# Side-chain replacements in a minibinder against bacterial thioredoxin

Target, bacterial thioredoxin: MVKQVTDATFASETKNGVVLIDFWAPWCGPCRIQGPILDELAAEMGDKVTIAKVDVDQNPATASKFGIMSIPTLMVKKDDKVVETLVGVHRKEQLASILEKYL

Starting minibinder: QPPSPDSYPRPGVEIRRLAKNGKKEEAIALARSWIRRLERGNDPEFMYMSDEDIEGLAESLRRLLREVEAQ

Structure prediction before any mutation:
């Protein structure tokens, strides 16, 4: 399942393993397209990866920490290191391929 | 890479950065500038945003402006 993470839970929920984070907001049309894609990706990859979403209006500290200038922005972390930053809507197959590189 | 029809700007990050760094008046000016552009509805930068999404962004920035002004 895709996790909803907050400013308070981001560090603990995203520090281990391969993590994909979606920075989004409800007013963002492309973010609404990206969301279902991530639901499918989470179902496909199971517990190999953590998939998380951060609402940037509700959680401004996290978005500011990573300098999120546009949304959706997808960020991949491996063992607490940012390894990819992807601006815009990305397809499930592309995201799966990217995540596999870090498994 | 296609241009940004698949991503929207998020000016709140710079507005918050300015406010955090003691540049409150600059943060207010930036927020007001964005809100005016969104309310006018004819800026080419917003051509891929629906009216509802433009209003959603504007409302997000109005809330941020009120926060900055109160500090």
């Amino acid at each position: 399942m895709v996790k909803q993470v907050t400013d308070a839970t981001f560090a603990s929920e995203t520090k281990n393993g391969v993590v994909l984070i979606d920075f989004w907001a409800p007013w963002c049309g492309p973010c609404r397209i990206q969301g279902p894609i991530l639901d499918e990706l989470a179902a496909e990859m199971g517990d190999k990866v953590t998939i998380a979403k951060v609402d940037v209006d509700q959680n401004p500290a996290t978005a500011s920490k990573f300098g999120i200038m546009s949304i959706p922005t997808l960020m991949v972390k491996k063992d607490d290191k940012v390894v990819e930053t992807l601006v815009g809507v990305h397809r499930k197959e592309q995201l799966a391929s990217i995540l596999e590189k870090y498994l | 890479q296609p241009p940004s029809p698949d991503s929207y700007p998020r000016p709140g990050v710079e507005i918050r950065r300015l406010a955090k760094n003691g540049k409150k008046e600059e943060a207010i000016a930036l927020a007001r500038s964005w809100i005016r552009r969104l309310e006018r509805g004819n800026d080419p930068e917003f051509m891929y945003m629906s009216d509802e999404d433009i209003e959603g962004l504007a409302e997000s920035l109005r809330r941020l402006l009120r926060e900055v002004e109160a500090q």

All structures were modelled, and every effect on binding is a prediction drawn from them, not a measurement.

## The binder's N-terminal loop

The first candidate had aspartate in place of Ser7, a loop residue that only grazed target Pro30, Ser70 to Pro72, Val87 and Gly88. The change increased the binder's predicted affinity. Asp7 hydrogen-bonded to target Ser70 and rested against Val87, although binder Asp6 lost contacts with Gly88 and Val89. A larger side chain probably filled the site better. This became the working design.

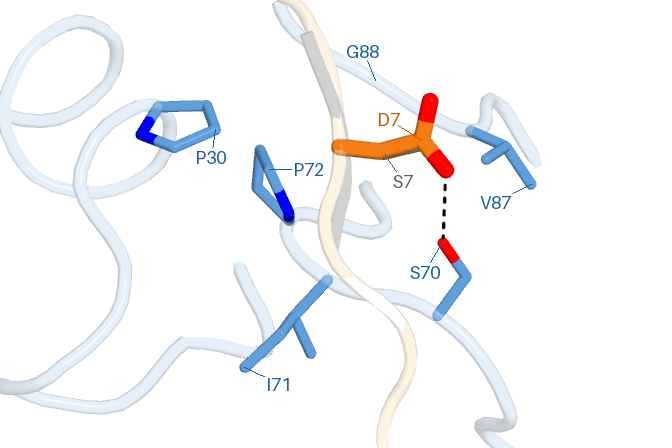
Aspartate (new, orange) in place of Ser7 (old, gray), with target residues (blue) including Ser70 and Val87. Throughout, dashed lines are the polar contacts of just the one model drawn; some don't hold up in repeat predictions, and the text doesn't count them.

The next candidate combined leucine in place of Tyr8, tyrosine in place of Arg10 and isoleucine in place of Val13. Tyr8 had covered target Trp27 to Pro30, Arg10 had touched Val56, Ile68 and Met69, and Val13, in helix 1, had met Met69. With these introduced, the predicted verdict was improvement, and all three were carried forward. Leu8 gave up target Gly29. Tyr10 added packing on Trp27, Ser70 and Ile71 and a hydrogen bond to Asp57, while Ile13 met Ala63, Ser64 and Ile68. Broader nonpolar contact may have helped, but no single replacement could be credited.

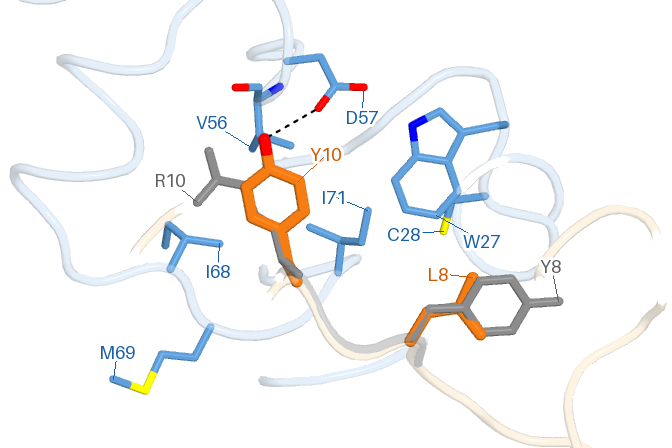
Tyrosine in place of Arg10 and leucine in place of Tyr8, near target Trp27, Val56, Asp57 and Ile71.

Phenylalanine was tried in place of Asp7, which touched target Ser70 and Val87. In this binder it left modelled binding about the same, and Asp7 stayed. The ring packed on Ser70, Val87 and Gly88, perhaps offsetting the lost hydrogen bond.

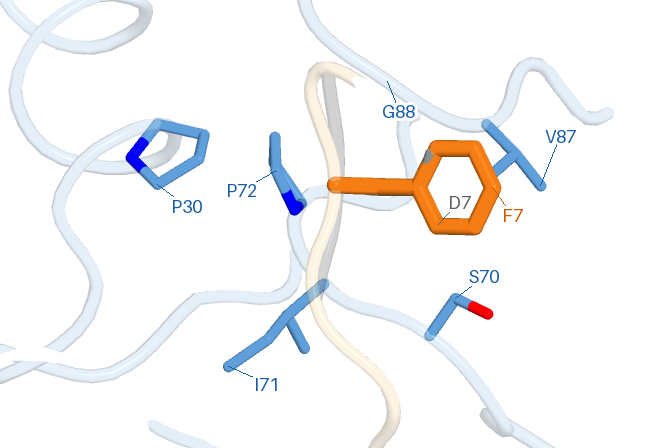
Phenylalanine in place of Asp7, near target Ser70, Val87 and Gly88.

## Helix 3, the loop and helix 1

Alanine was put in place of Ser60, a helix 3 residue that touched target Trp27 and hydrogen-bonded to target Asp57. Predicted binding deteriorated sharply against the working design. Ala60 still met Trp27, so the likely cause was loss of the hydroxyl that partnered the carboxylate.

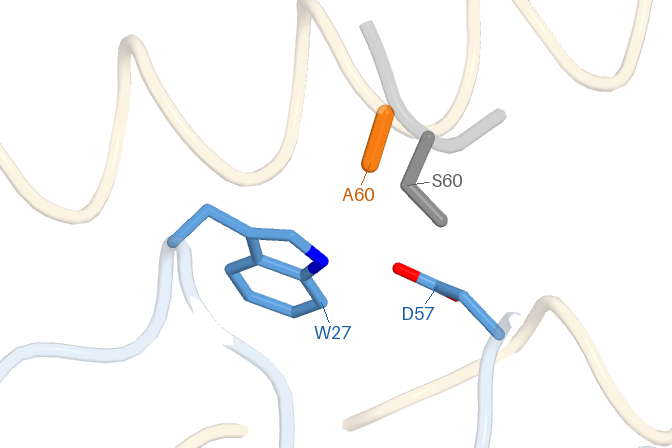
Alanine in place of Ser60, beside target Trp27 and Asp57.

Another candidate had histidine in place of Asp7, the partner of target Ser70 and Val87. The change did not appreciably alter predicted affinity and was not kept. His7 packed on Val87 and Gly88 without bonding to Ser70. Contact with Val87, shared by aspartate, phenylalanine and histidine, seemed more important than charge.

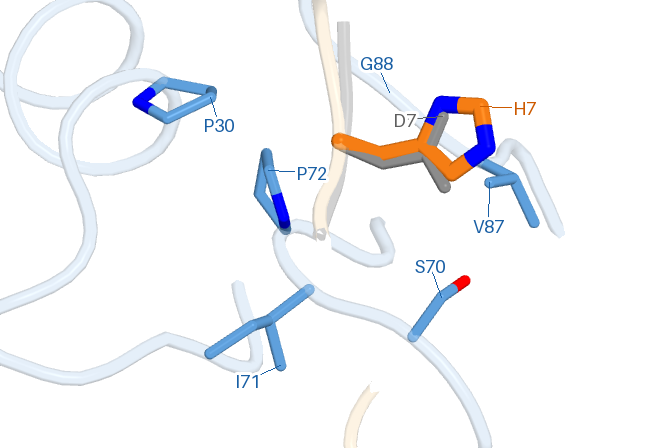
Histidine in place of Asp7, near target Ser70, Val87 and Gly88.

One candidate carried glutamate in place of Asp6, tyrosine in place of Ile13 and glutamate in place of Asp53. Asp6 had touched target Gly88 and Val89, Ile13 had touched Ala63, Ser64 and Ile68, and Asp53, in helix 3, had bonded to the Gly29 backbone. The computed verdict was severe impairment. Both glutamates preserved the hydrogen bonds, though Glu6 left Gly88. Tyr13 met Ser64, Gly67 and Met69, and binder Tyr10 lost target Trp27, Asp57 and Ile71. The bulky ring may have displaced the loop, but its effect was not isolated.

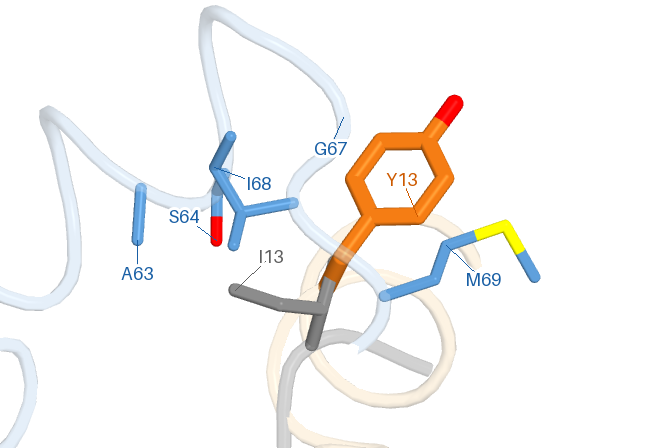
Tyrosine in place of Ile13, near target Ala63, Ser64, Gly67, Ile68 and Met69.

Phenylalanine was then put in place of Leu8, Tyr10 and Ser60 together. All three had touched target Trp27, and the last two had hydrogen-bonded to target Asp57. The combination reduced predicted binding. The rings largely preserved the packing, but both bonds to Asp57 disappeared, as did the one from position 10 to the target's Val56 backbone. Removing two hydroxyls was a plausible cause, though the replacements could not be judged separately.

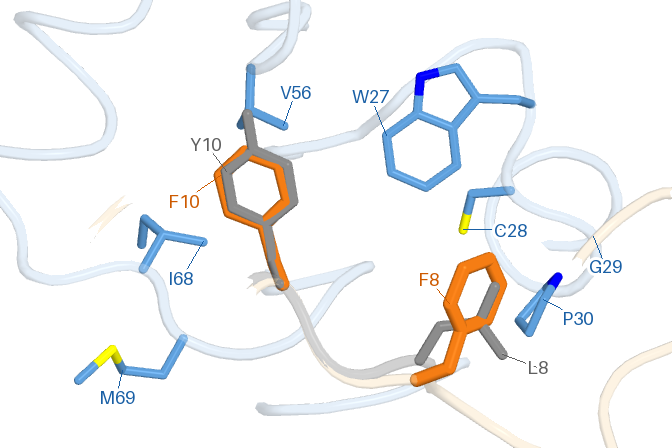
Phenylalanine in place of Tyr10 and Leu8, near target Trp27, Pro30, Val56 and Met69.

Lysine was tried in place of Ile13, which lay against target Ala63, Ser64 and Ile68. Modelled binding fell far below that of the working design. Lys13 touched only Gly67, and binder Tyr10 again lost target Trp27, Asp57 and Ile71. A long, charged chain apparently suited this patch less than a compact hydrophobic one.

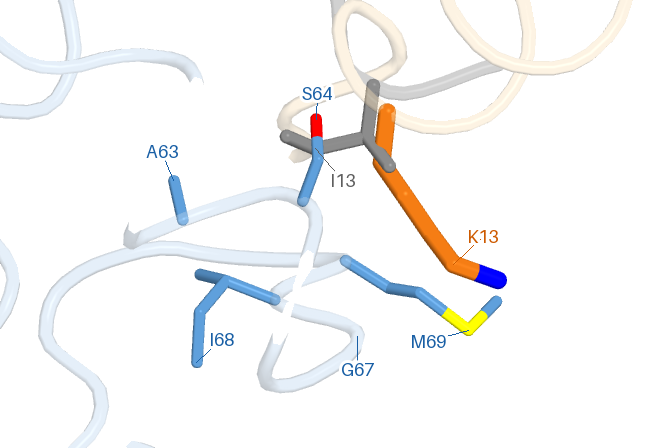
Lysine in place of Ile13, near target Ala63, Ser64, Gly67 and Ile68.

The following candidate had leucine in place of Tyr10, which packed on target Trp27, Val56, Ser70 and Ile71 and bonded to Asp57 and the Val56 backbone. This greatly decreased predicted affinity. Leu10 retained only packing on Val56 and Ile71 and the backbone bond to Met69. It probably lacked the reach and the hydrogen-bonding tip that tyrosine and arginine both offered.

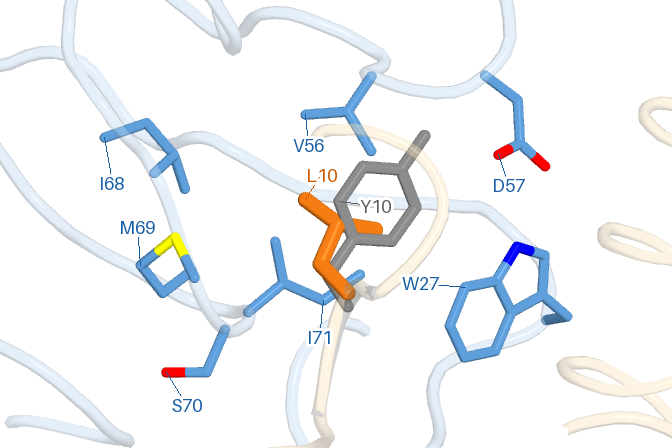
Leucine in place of Tyr10, near target Trp27, Val56, Asp57 and Ile71.

## Around target Trp27

Threonine in place of Asp6 was combined with isoleucine in place of both Leu8 and Leu57. Asp6 had touched target Gly88 and Val89, Leu8 had touched Trp27, Cys28 and Pro30, and Leu57, in helix 3, had rested on Trp27. With these introduced, binding was expected to be much impaired. The three positions kept their partners, and only binder Ser60 lost its contact with Trp27. Each new side chain branched close to the backbone, which may have strained the fit, but the contacts explained little.

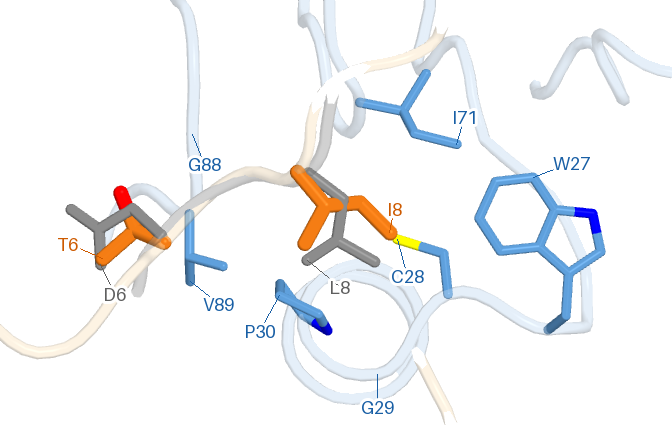
Isoleucine in place of Leu8 and threonine in place of Asp6, near target Trp27, Pro30, Gly88 and Val89.

Lysine was placed at the binder's Gly56, a helix 3 position that scarcely reached target Trp27. It strongly reduced computed binding. Lys56 packed on Trp27, but binder Asp7 and Tyr10 lost packing on target Ser70, and Tyr10 lost its bond to target Val56. The added bulk may have shifted the binder.

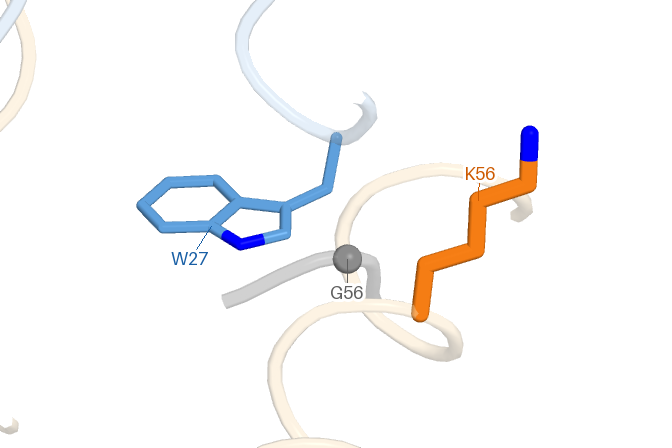
Lysine in place of Gly56, beside target Trp27.

Valine was tried in place of binder Leu57, which packed on target Trp27. Predicted binding dropped steeply relative to the working design. Val57 still touched Trp27, so the contacts gave no explanation. Valine is shorter and less favorable in helices, and either property could have mattered.

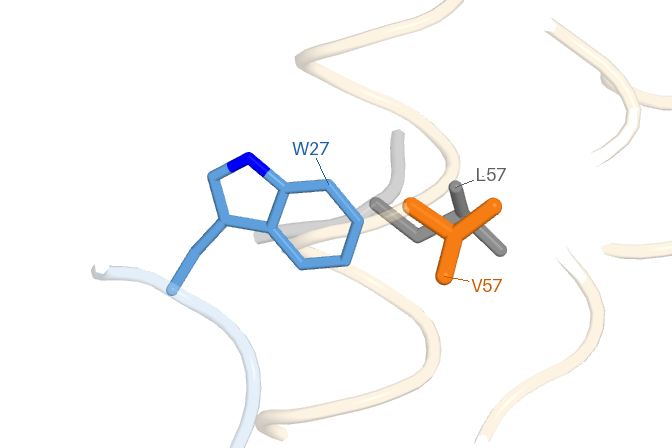
Valine in place of Leu57, beside target Trp27.

A further candidate had isoleucine in place of Asp53, which hydrogen-bonded to the backbone of target Gly29. The change greatly lowered the binder's expected affinity. Ile53 packed on Gly29 but could not bond to it, and binder Tyr10 and Ser60 lost packing contacts. The exposed backbone there probably needed a polar partner.

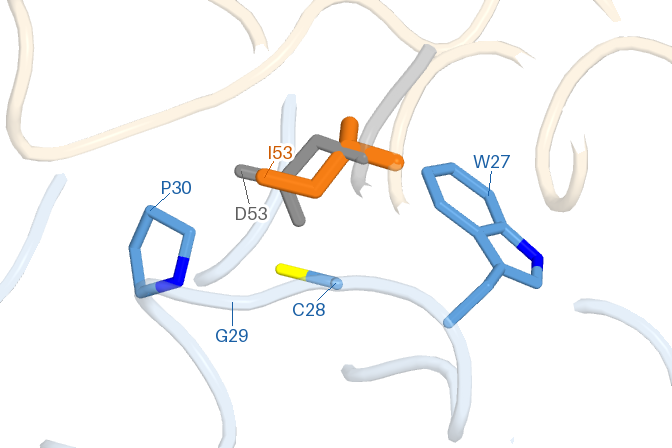
Isoleucine in place of Asp53, near target Trp27 to Pro30.

Asparagine was put in place of binder Gly56, at the fringe of target Trp27. The predicted verdict was impairment, though milder than with lysine. Asn56 packed on Trp27 with no other change in contacts. Both results suggested that the absence of a side chain let helix 3 sit close to the tryptophan.

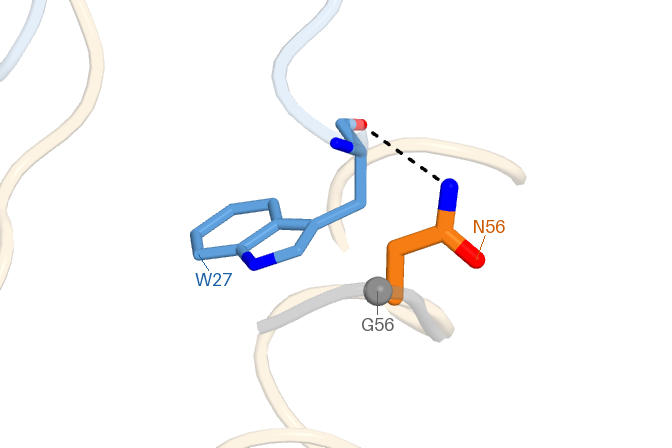
Asparagine in place of Gly56, beside target Trp27.

Glutamine was tried in place of binder Leu57, again against target Trp27. It markedly reduced modelled binding. Gln57 kept that contact and binder Asp53 gained a salt bridge to target Arg32, but the loop lost packing on Ser70 and Ile71. Since valine also fared poorly, the site seemed to need leucine's shape as well as its hydrophobicity.

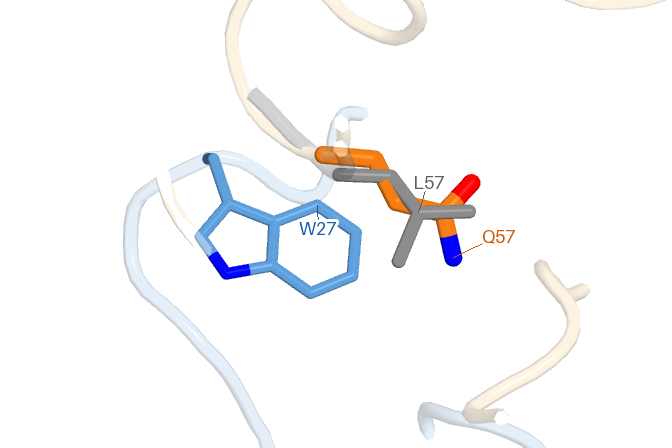
Glutamine in place of Leu57, beside target Trp27.

Tyrosine, the starting residue, was put in place of Leu8, which touched target Trp27, Cys28 and Pro30 and bonded to the Ile71 backbone. Predicted binding improved over the working design, and the replacement was kept. Tyr8 added Gly29, while binder Asp53 regained packing on Trp27 and the salt bridge to Arg32. Binder Tyr10 gained target Ile68 but lost Trp27 and Asp57, so those two contacts were apparently dispensable. The broad ring probably covered this stretch more fully than leucine. The earlier three-way gain therefore likely came from Tyr10, Ile13 or both.

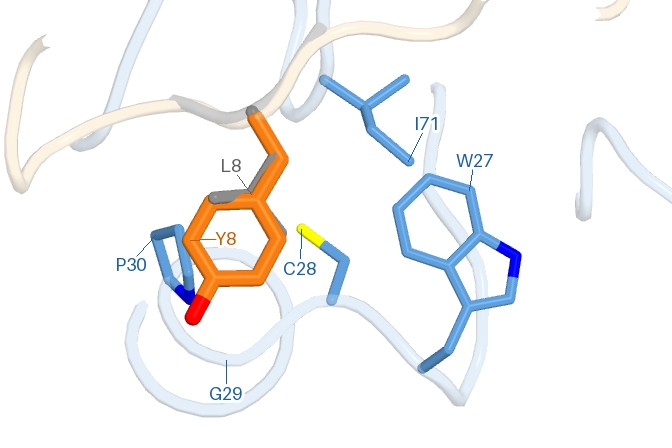
Tyrosine in place of Leu8, near target Trp27 to Pro30 and Ile71.

## The complex and the target's preferences

That candidate was the best overall. It differed from the start by Asp7, Tyr10 and Ile13, and was predicted to bind far better, with a confidently modelled interface.

Final minibinder: QPPSPDDYPYPGIEIRRLAKNGKKEEAIALARSWIRRLERGNDPEFMYMSDEDIEGLAESLRRLLREVEAQ

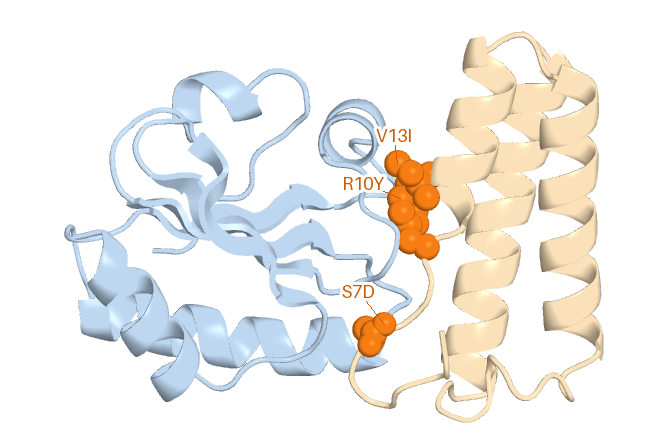
The final complex, with the target in pale blue, the binder in pale orange and side chains that differ from the start as orange spheres.

The predictions favored a binder loop held by backbone hydrogen bonds from positions 6, 8 and 10 to target Val89, Ile71 and Met69. Position 7 accepted varied side chains large enough to reach Val87. Tyrosine did best at position 8, covering Trp27 to Pro30, and at position 10, where it packed on target Val56 and bonded to its backbone. Position 13 favored compact, hydrophobic isoleucine near Ser64 and Ile68.

In helix 3, the models preferred Asp53 facing target Gly29 and Arg32, Gly56 and Leu57 beside Trp27, and Ser60 bonded to target Asp57. They argued against lysine at binder position 13, added bulk at 56, valine or glutamine at 57, and nonpolar replacements that removed hydrogen bonds at 10, 53 or 60.